# Supplementary Note: A nanobody against a tetracyclin repressor-like C-terminal domain

## The starting design and how it sits

The target is a tetracyclin repressor-like C-terminal domain-containing protein from Streptomycetaceae; the sequence used may be one domain of it. The binder is a nanobody of 123 residues, numbered sequentially along the chain.

Target sequence: MGYPFQSADRSRTLWDPALSVGQTYVALARKVGEQYGLPTGLTENERLGGSDVDLTVFQQFTQGVYDRYCSTNNFVLHGLLRGLLLTSIVILEKGGGSVARNHQWEGGLLDDLDAYVRAMWTD

Starting binder sequence: QVQLVESGGGLAQAGGSLRLSCAASGRTSDIIYMAWFRQPPGKEREFVAAGEWSGDRTYYADSVKGRFTISRDNAKNTVYLQMNSLKPEDTAVYYCAAAVLDLRSGGNWDTYWGQGTQVTVSS

Predicted complex (target, then binder):
Amino acid sequence: MGYPFQSADRSRTLWDPALSVGQTYVALARKVGEQYGLPTGLTENERLGGSDVDLTVFQQFTQGVYDRYCSTNNFVLHGLLRGLLLTSIVILEKGGGSVARNHQWEGGLLDDLDAYVRAMWTD
Amino acid sequence: QVQLVESGGGLAQAGGSLRLSCAASGRTSDIIYMAWFRQPPGKEREFVAAGEWSGDRTYYADSVKGRFTISRDNAKNTVYLQMNSLKPEDTAVYYCAAAVLDLRSGGNWDTYWGQGTQVTVSS
Repeated sequence: MGYPFQSADRSRTLWDPALSVGQTYVALARKVGEQYGLPTGLTENERLGGSDVDLTVFQQFTQGVYDRYCSTNNFVLHGLLRGLLLTSIVILEKGGGSVARNHQWEGGLLDDLDAYVRAMWTD
Repeated sequence: QVQLVESGGGLAQAGGSLRLSCAASGRTSDIIYMAWFRQPPGKEREFVAAGEWSGDRTYYADSVKGRFTISRDNAKNTVYLQMNSLKPEDTAVYYCAAAVLDLRSGGNWDTYWGQGTQVTVSS
């Protein structure tokens, strides 16, 4: 049983993980969003399952998490945000967006991104 | 407190090699990352390479991948940057940086910088 992430117009599936994986991502994204005042742009679809992704809002969410990740000097928080951020970037890029990068050291974020792209592959 | 001393800079020809060293002293047991940055003439400081102090992951700027290698000798508290296939655009002051865990902070780190070593690559 999957948990599809779809563009709000349903024209594209952005990511289709196992049910528990998708639900865990949404729960984490919402709590991080609440902590930092960032709406996620994720709306659970009760009828069809999964989440609809408002890519405009999700762009701002992903950028906000990226900015926090790059600005924190806390080793534990860096680790807690990394997986959420990488997953969010892959979803965003599948939807045609990207984070704006400041050319600062990003803790090797992009070196891990290819592994996430492969793990999150959907046709 | 951590003190960082870079060495190994100098003049090289295009296509040549140099090896930079950065010796750390003081509270070195709490280092979590070591990194190299560089500042080309008239430009902002930019990331070059980083490595985990206790782990094996290494990270590189795209401009140096395949040409530069970061390594470490934990017994000597030293990180190295092997610079091969040097280009004139590699001309810069190279800075060593260390992220050092502040044990009383619940996971924060402080960043310490060396004073830099000049690398000049002639065409």

The structures here are predicted, and the binding outcomes are computed from the interfaces in them, not measured. Whether any of these designs really binds is unknown.

In the starting model, the nanobody sits over two neighboring parts of the target. One runs from the loop residues N73 and N74 into the helix that carries F75 and H78. The other is the loop around W105 and G108, followed by the helix with D111 and D112. CDR3 covers the first: G106 and N108 hydrogen-bond to N74, G107 pairs backbone to backbone with F75, and W109 pairs the same way with N73 while packing on N73, N74, F75 and H78. CDR1 and CDR2 lean toward the second. Y33, A50 and framework residue F47 pack on W105, Y59 packs on G108, and R57 forms a salt bridge with D112, although the target's R82, of like charge, is close by. I32 in CDR1 packs on F75.

Each design below changes the parent, which is the best design so far and at first is the starting design. A design that scores as superior becomes the new parent.

## CDR2 and the tip of CDR3

The first design, R57N/Y59S/W109D, is predicted to be strongly deleterious, so the parent stays. In the parent, R57 bridges to D112, Y59 covers G108, and W109 spreads over the N73 to H78 surface. The model of the variant has no dependable placement, so its new contacts cannot be read. A likely reason is that the changes remove a positive charge and two aromatic side chains together; their separate costs are unknown.

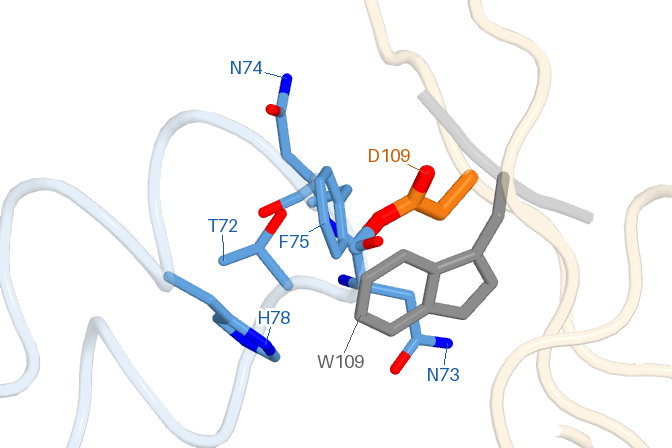
Close-up of W109D with target residues T72, N73, N74, F75 and H78; the old side chain is gray, the new one orange and the target's residues blue. Throughout, dashed lines are the polar contacts of just the one model drawn; the description keeps to bonds found in a majority of the models.

A97W/W109Y/T111E changes three CDR3 positions. Computed binding goes up, and this design becomes the parent. A97 has no steady contact beforehand, whereas W97 packs on the target's W105. Y109 keeps its backbone pairing with N73 and its packing on N73 and H78, but gives up N74 and F75. E111, like T111, touches nothing steadily. Elsewhere, the backbone of R45 gains a hydrogen bond to Q104, and Y59 reaches W105. The added aromatic surface at W105 may explain the gain, though the three changes are not separated.

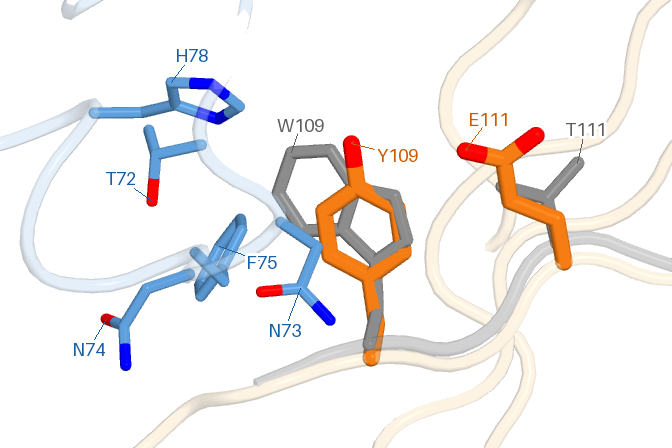
Close-up of W109Y and T111E with target residues T72, N73, N74, F75 and H78.

I32L/W97A/Y109W returns two of those positions to their starting residues and alters CDR1 as well. The design is inferior by the score, and the parent is kept. The parent has I32 on F75, W97 on W105 and Y109 against N73 and H78; the variant's pose is too uncertain to show what replaces them. Losing the large ring at position 97 is a plausible cost, but I32L and Y109W may contribute.

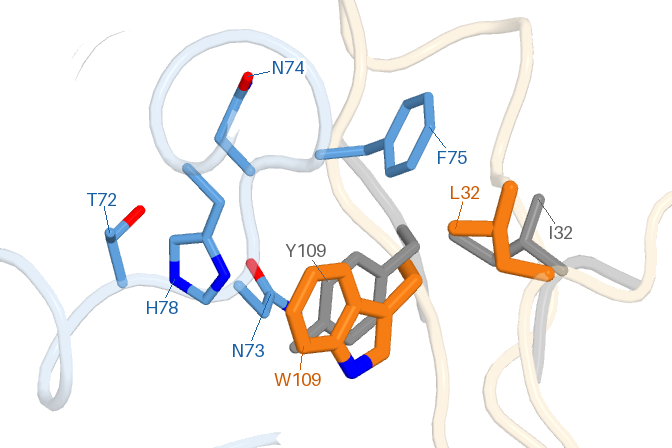
Close-up of Y109W and I32L with target residues T72, N73, N74, F75 and H78.

With R57K/N108D/Y109H, computed binding goes down by a large margin, and the parent is unchanged. K57 keeps the positive charge that faces D112, so charge at that position alone does not rescue the design. N108 hydrogen-bonds to N74 in the parent, and Y109 packs on N73 and H78. The variant is not placed reliably. Exchanging a neutral amide for an acid at 108 and a tyrosine for a smaller ring at 109 may both hurt, but the design cannot apportion blame.

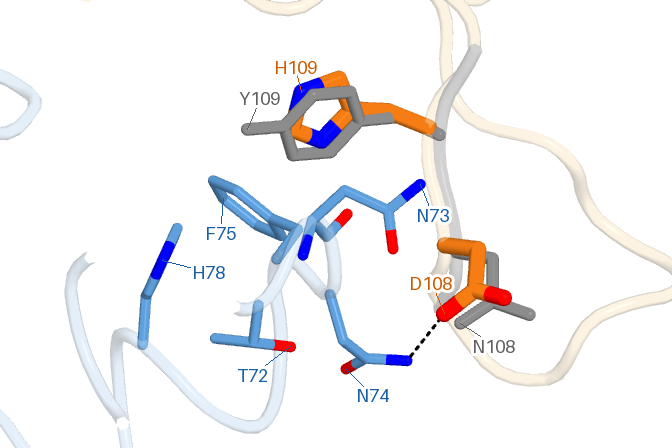
Close-up of Y109H and N108D with target residues T72, N73, N74, F75 and H78.

## CDR2 over the W105 loop

Y59W is a single change in CDR2, and the calculation favors it; W59 is carried forward. The old tyrosine and the new tryptophan pack on the same target residues: W105, G108 and D111. The contact list therefore does not itself explain the improvement. Tryptophan's larger aromatic surface may simply cover this patch more fully.

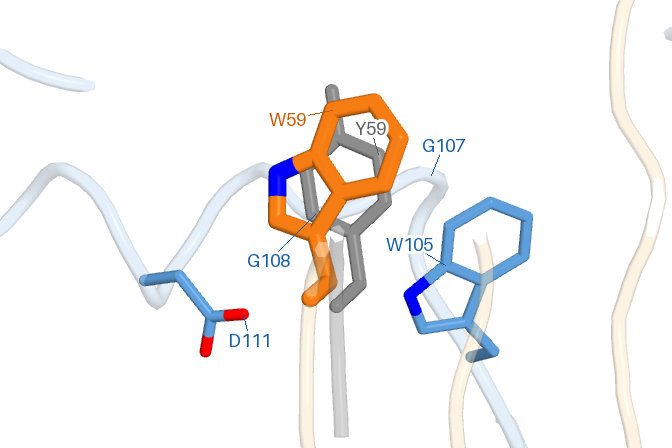
Close-up of Y59W with target residues W105, G107, G108 and D111.

## CDR1 and CDR3 along the N73 to H78 stretch

I32L/G107D/N108Y is disfavored by the calculation, and the parent stays. L32 still packs on F75. D107 preserves the backbone pairing with F75 and adds a hydrogen bond to N74 plus packing on N74 and V76. Y108 packs on N73 and N74 but loses N108's hydrogen bond to N74, and G106 loses its own bond to N74. Several contacts are thus gained without a better score. The larger side chains may disturb the polar contacts around N74.

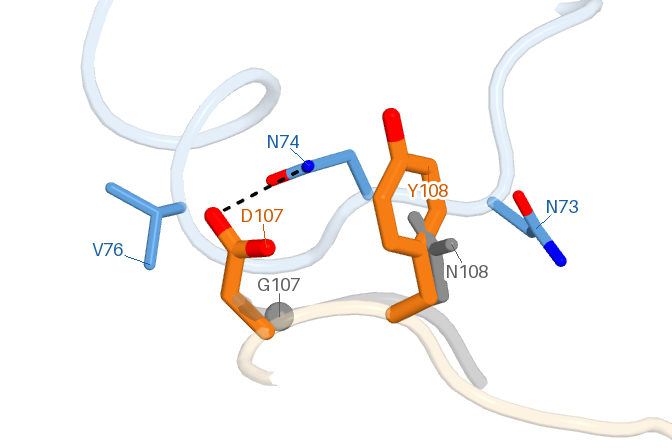
Close-up of G107D and N108Y with target residues N73, N74 and V76.

For I32V/Y33M/Y109N, the prediction is strongly deleterious, leaving the parent in place. The parent's I32 and Y33 both pack on F75, Y33 also meets W105, and Y109 lies against N73 and H78. No trustworthy pose emerges for the variant. Two aromatic rings disappear and the side chain at 32 shrinks, so lost packing is a reasonable suspicion, without showing which change matters most.

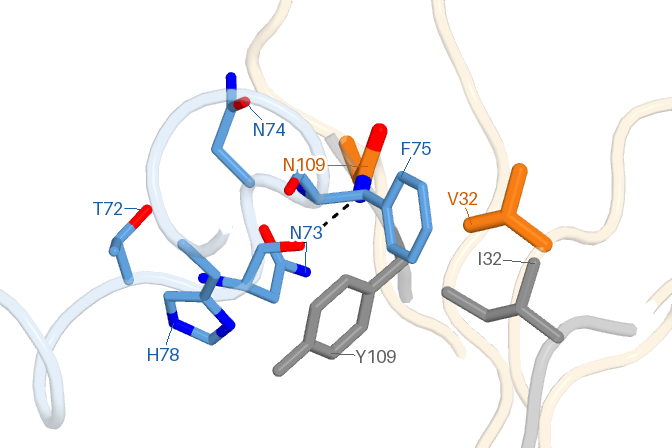
Close-up of Y109N and I32V with target residues T72, N73, N74, F75 and H78.

Y33K, made alone in CDR1, is predicted to be neutral; the parent is retained. Y33 packs on F75 and W105. K33 gives up both contacts, but its side chain hydrogen-bonds to the backbone of G107 on the target. The new polar contact may roughly offset the lost aromatic packing.

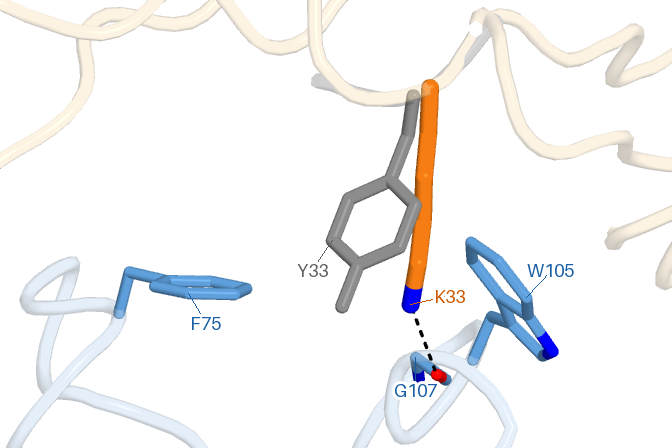
Close-up of Y33K with target residues F75, W105 and G107.

Y33F/L101F/G107L fares far worse in the computation, so nothing is carried forward. Y33 packs on F75 and W105, L101 in CDR3 only grazes F75, and G107 pairs with F75 through its backbone. The variant's position is unresolved. Leucine adds bulk where glycine has no side chain, which may crowd the close approach to F75, but the other two changes remain possible causes.

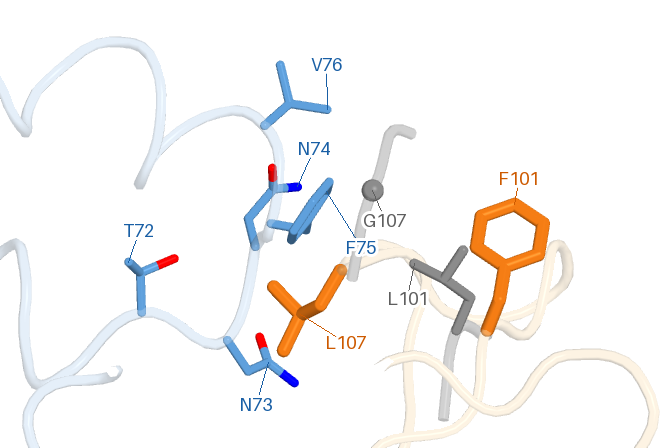
Close-up of G107L and L101F, with the variant laid onto the earlier design's pose and target residues T72, N73, N74, F75 and V76.

W59Y/W97A/Y109W is inferior by the score, and the parent remains. W109 packs broadly on N73, N74, F75 and H78, reaches W105, and keeps its backbone pairing with N73. Meanwhile Y59 holds G108 and D111 but not W105, and A97 hardly meets W105. A35 gains packing on W105, while A50 loses it and R45 loses its backbone hydrogen bond to Q104. The extra reach of W109 apparently does not make up for the smaller side chains at 59 and 97.

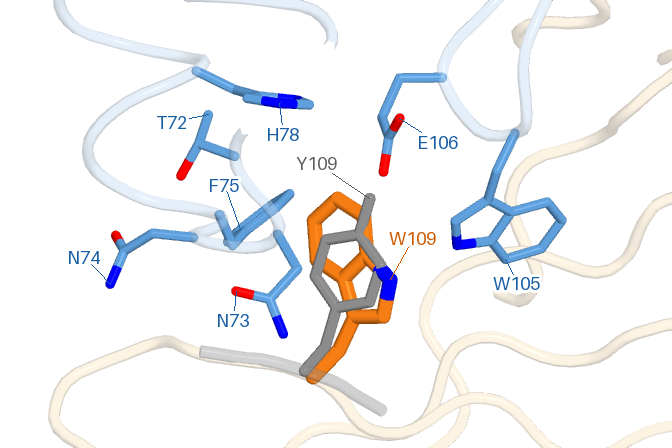
Close-up of Y109W with target residues T72, N73, N74, F75, H78, W105 and E106.

R57E/G106H/N108S sends computed binding down sharply, and the parent is kept. In the parent, R57 bridges to D112, while the backbone of G106 and residue N108 each hydrogen-bond to N74. The variant has no settled pose. Placing an acid opposite D112 should replace attraction with repulsion, a likely contribution, but the two CDR3 changes may also matter.

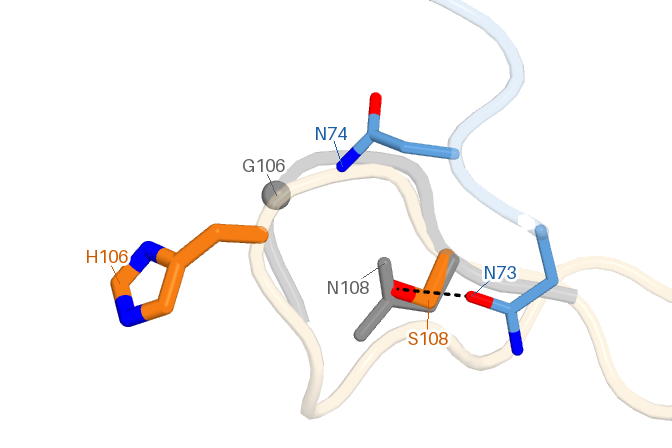
Close-up of N108S and G106H with target residues N73 and N74.

## CDR1 between F75 and W105

I32F/Y33K/A35G is superior by a large margin and becomes the parent. F32 packs on F75, as I32 does. K33 packs on W105 and hydrogen-bonds through its side chain to the backbone of G107. G35, like A35, has no steady contact. Elsewhere, L101 now packs on F75, Y109 gains a hydrogen bond to N73, and R45 exchanges its backbone bond to Q104 for a side-chain one. Since Y33K alone is neutral in this same parent, the gain must involve I32F, A35G or the combination. An aromatic ring at 32 may suit the ring of F75.

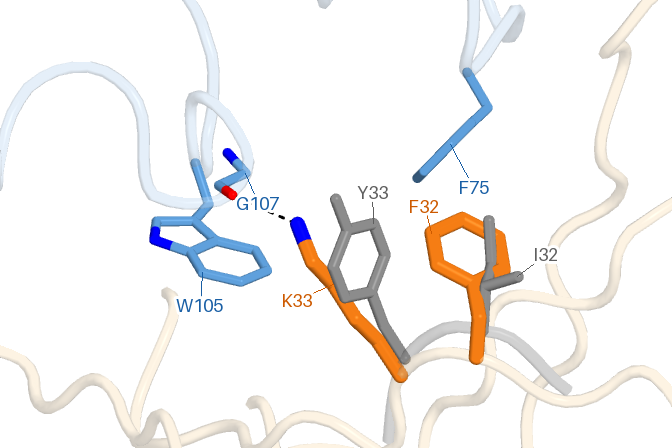
Close-up of Y33K and I32F with target residues F75, W105 and G107.

## CDR3 against N73 and N74, and R57 beside D112

K33R/G106S/N108Y is predicted to be deleterious, and the parent stays. R33 keeps the hydrogen bond to the backbone of G107 but not the packing on W105. S106 keeps its backbone bond to N74. Y108 packs on N73 and N74 but loses the hydrogen bond to N74. R45 loses its bond to Q104, and Y109 loses its hydrogen bond to N73 and its packing on N74. Tyrosine's size at 108 may disturb its neighbors, though the changes come together.

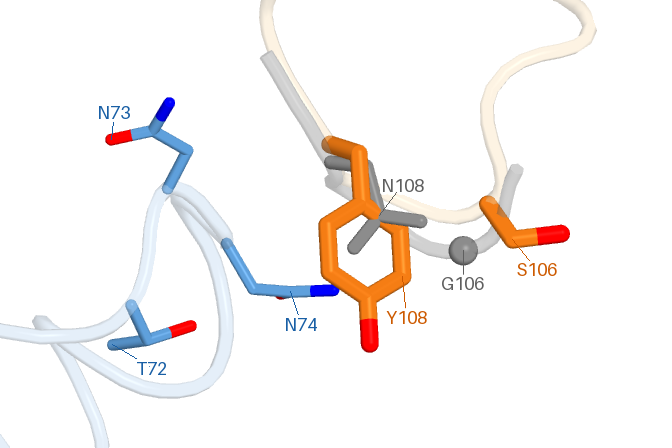
Close-up of N108Y and G106S with target residues T72, N73 and N74.

R57P, a single change, lowers computed binding greatly; R57 is retained. The arginine's salt bridge with D112 disappears, and P57 makes no steady contact. Y109 also loses its hydrogen bond to N73. The plainest inference is that uncharged proline cannot replace arginine's attraction to the acidic residue.

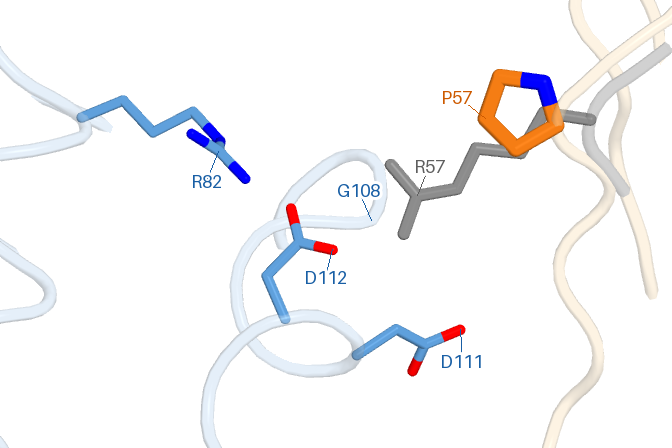
Close-up of R57P with target residues R82, G108, D111 and D112.

Y109Q, also tested alone, is strongly disfavored, and the parent is unchanged. Q109 keeps the backbone pairing with N73, packs on N73 and F75, and hydrogen-bonds to H78. It loses the hydrogen bond to N73 and the packing on N74 and H78, while N108 begins to pack on N73. Glutamine is polar but lacks tyrosine's aromatic ring, which may be what this surface misses.

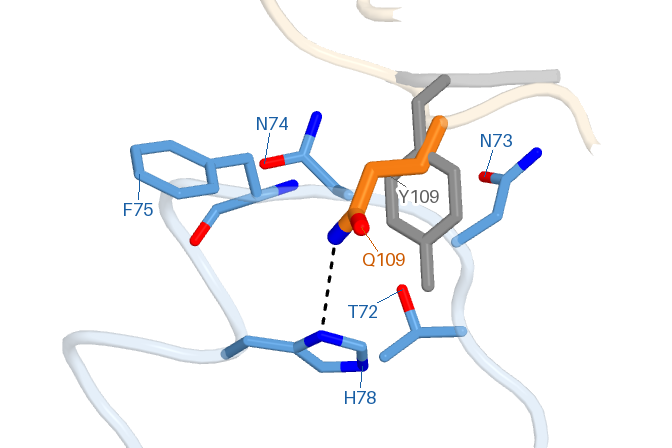
Close-up of Y109Q with target residues T72, N73, N74, F75 and H78.

N108T, another isolated change, is predicted to be highly deleterious, so N108 stays. T108 packs on N73 but loses the hydrogen bond to N74. Y109 trades one hydrogen bond to N73 for another made by its backbone and no longer packs on N74; R45 loses its bond to Q104. Threonine lacks asparagine's amide group, a probable reason the polar contact is not replaced.

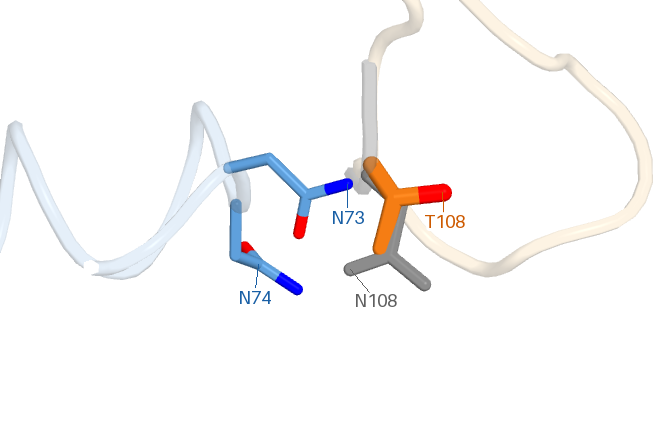
Close-up of N108T with target residues N73 and N74.

F32G/L101F/G107A is far inferior by the score, and the parent is kept. The parent's F32 and L101 pack on F75, and G107 pairs with F75 through its backbone. The variant has no reliable pose. Removing the ring at 32 probably costs packing on F75, but the effects of L101F and G107A cannot be separated from it.

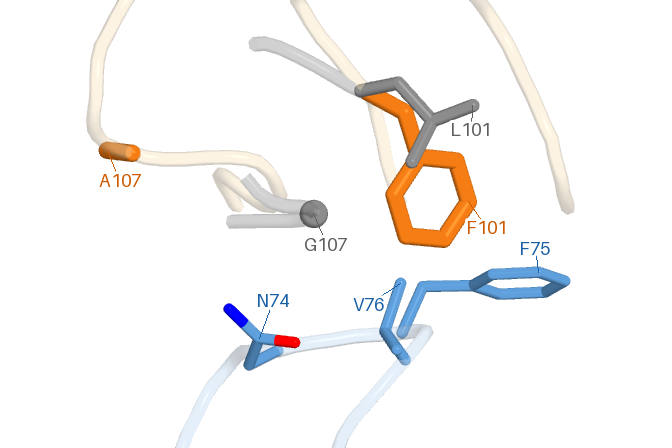
Close-up of L101F and G107A, with the variant laid onto the earlier design's pose and target residues N74, F75 and V76.

## The best design and what this target wants

The best design overall is the parent that carries F32, K33, G35, W59, W97, Y109 and E111. Its computed binding is far better than that of the starting design.

Final binder sequence: QVQLVESGGGLAQAGGSLRLSCAASGRTSDIFKMGWFRQPPGKEREFVAAGEWSGDRTWYADSVKGRFTISRDNAKNTVYLQMNSLKPEDTAVYYCWAAVLDLRSGGNYDEYWGQGTQVTVSS

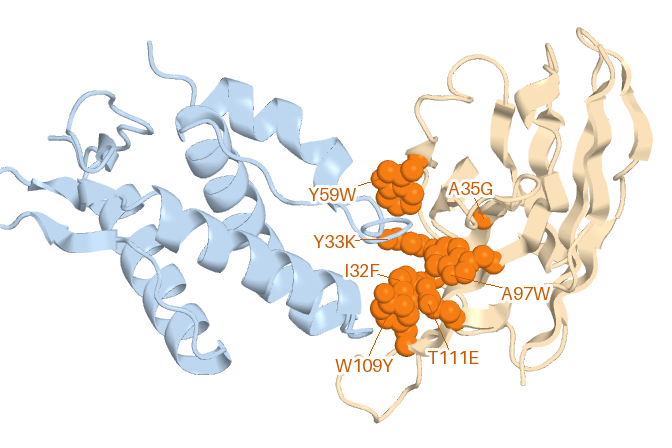
The whole final complex, with the target pale blue, the binder pale orange and the side chains that differ from the start shown as orange spheres.

Around W105, the predictions favor broad aromatic side chains. Tryptophan at 59 is supported by a single change; tryptophan at 97 is supported only in combinations. At 33, lysine is as good as tyrosine when tested alone, and its bond to the backbone of G107 suits the final design.

Near D112, position 57 wants arginine. Proline alone is strongly disfavored, and asparagine, lysine and glutamate all appear in poor combinations. Positive charge seems necessary, but may not be sufficient.

Against N73, N74 and H78, the predictions favor tyrosine at 109 and asparagine at 108. Glutamine at 109 and threonine at 108 each fail badly alone in the calculation. Extra packing is no safe substitute: tyrosine at 108 gains surface contact, yet both designs containing it score worse.

Beside F75, phenylalanine at 32 belongs to the strongest combination, although its own share is unproven. Glycine at 107 is the cautious choice, since every design that replaces it scores worse, always alongside other changes. The same caution applies to keeping leucine at 101 and glycine at 106. Overall, the predictions favor aromatic cover over W105, a positive charge facing D112, and a compact CDR3 that preserves its polar contacts with N73 and N74.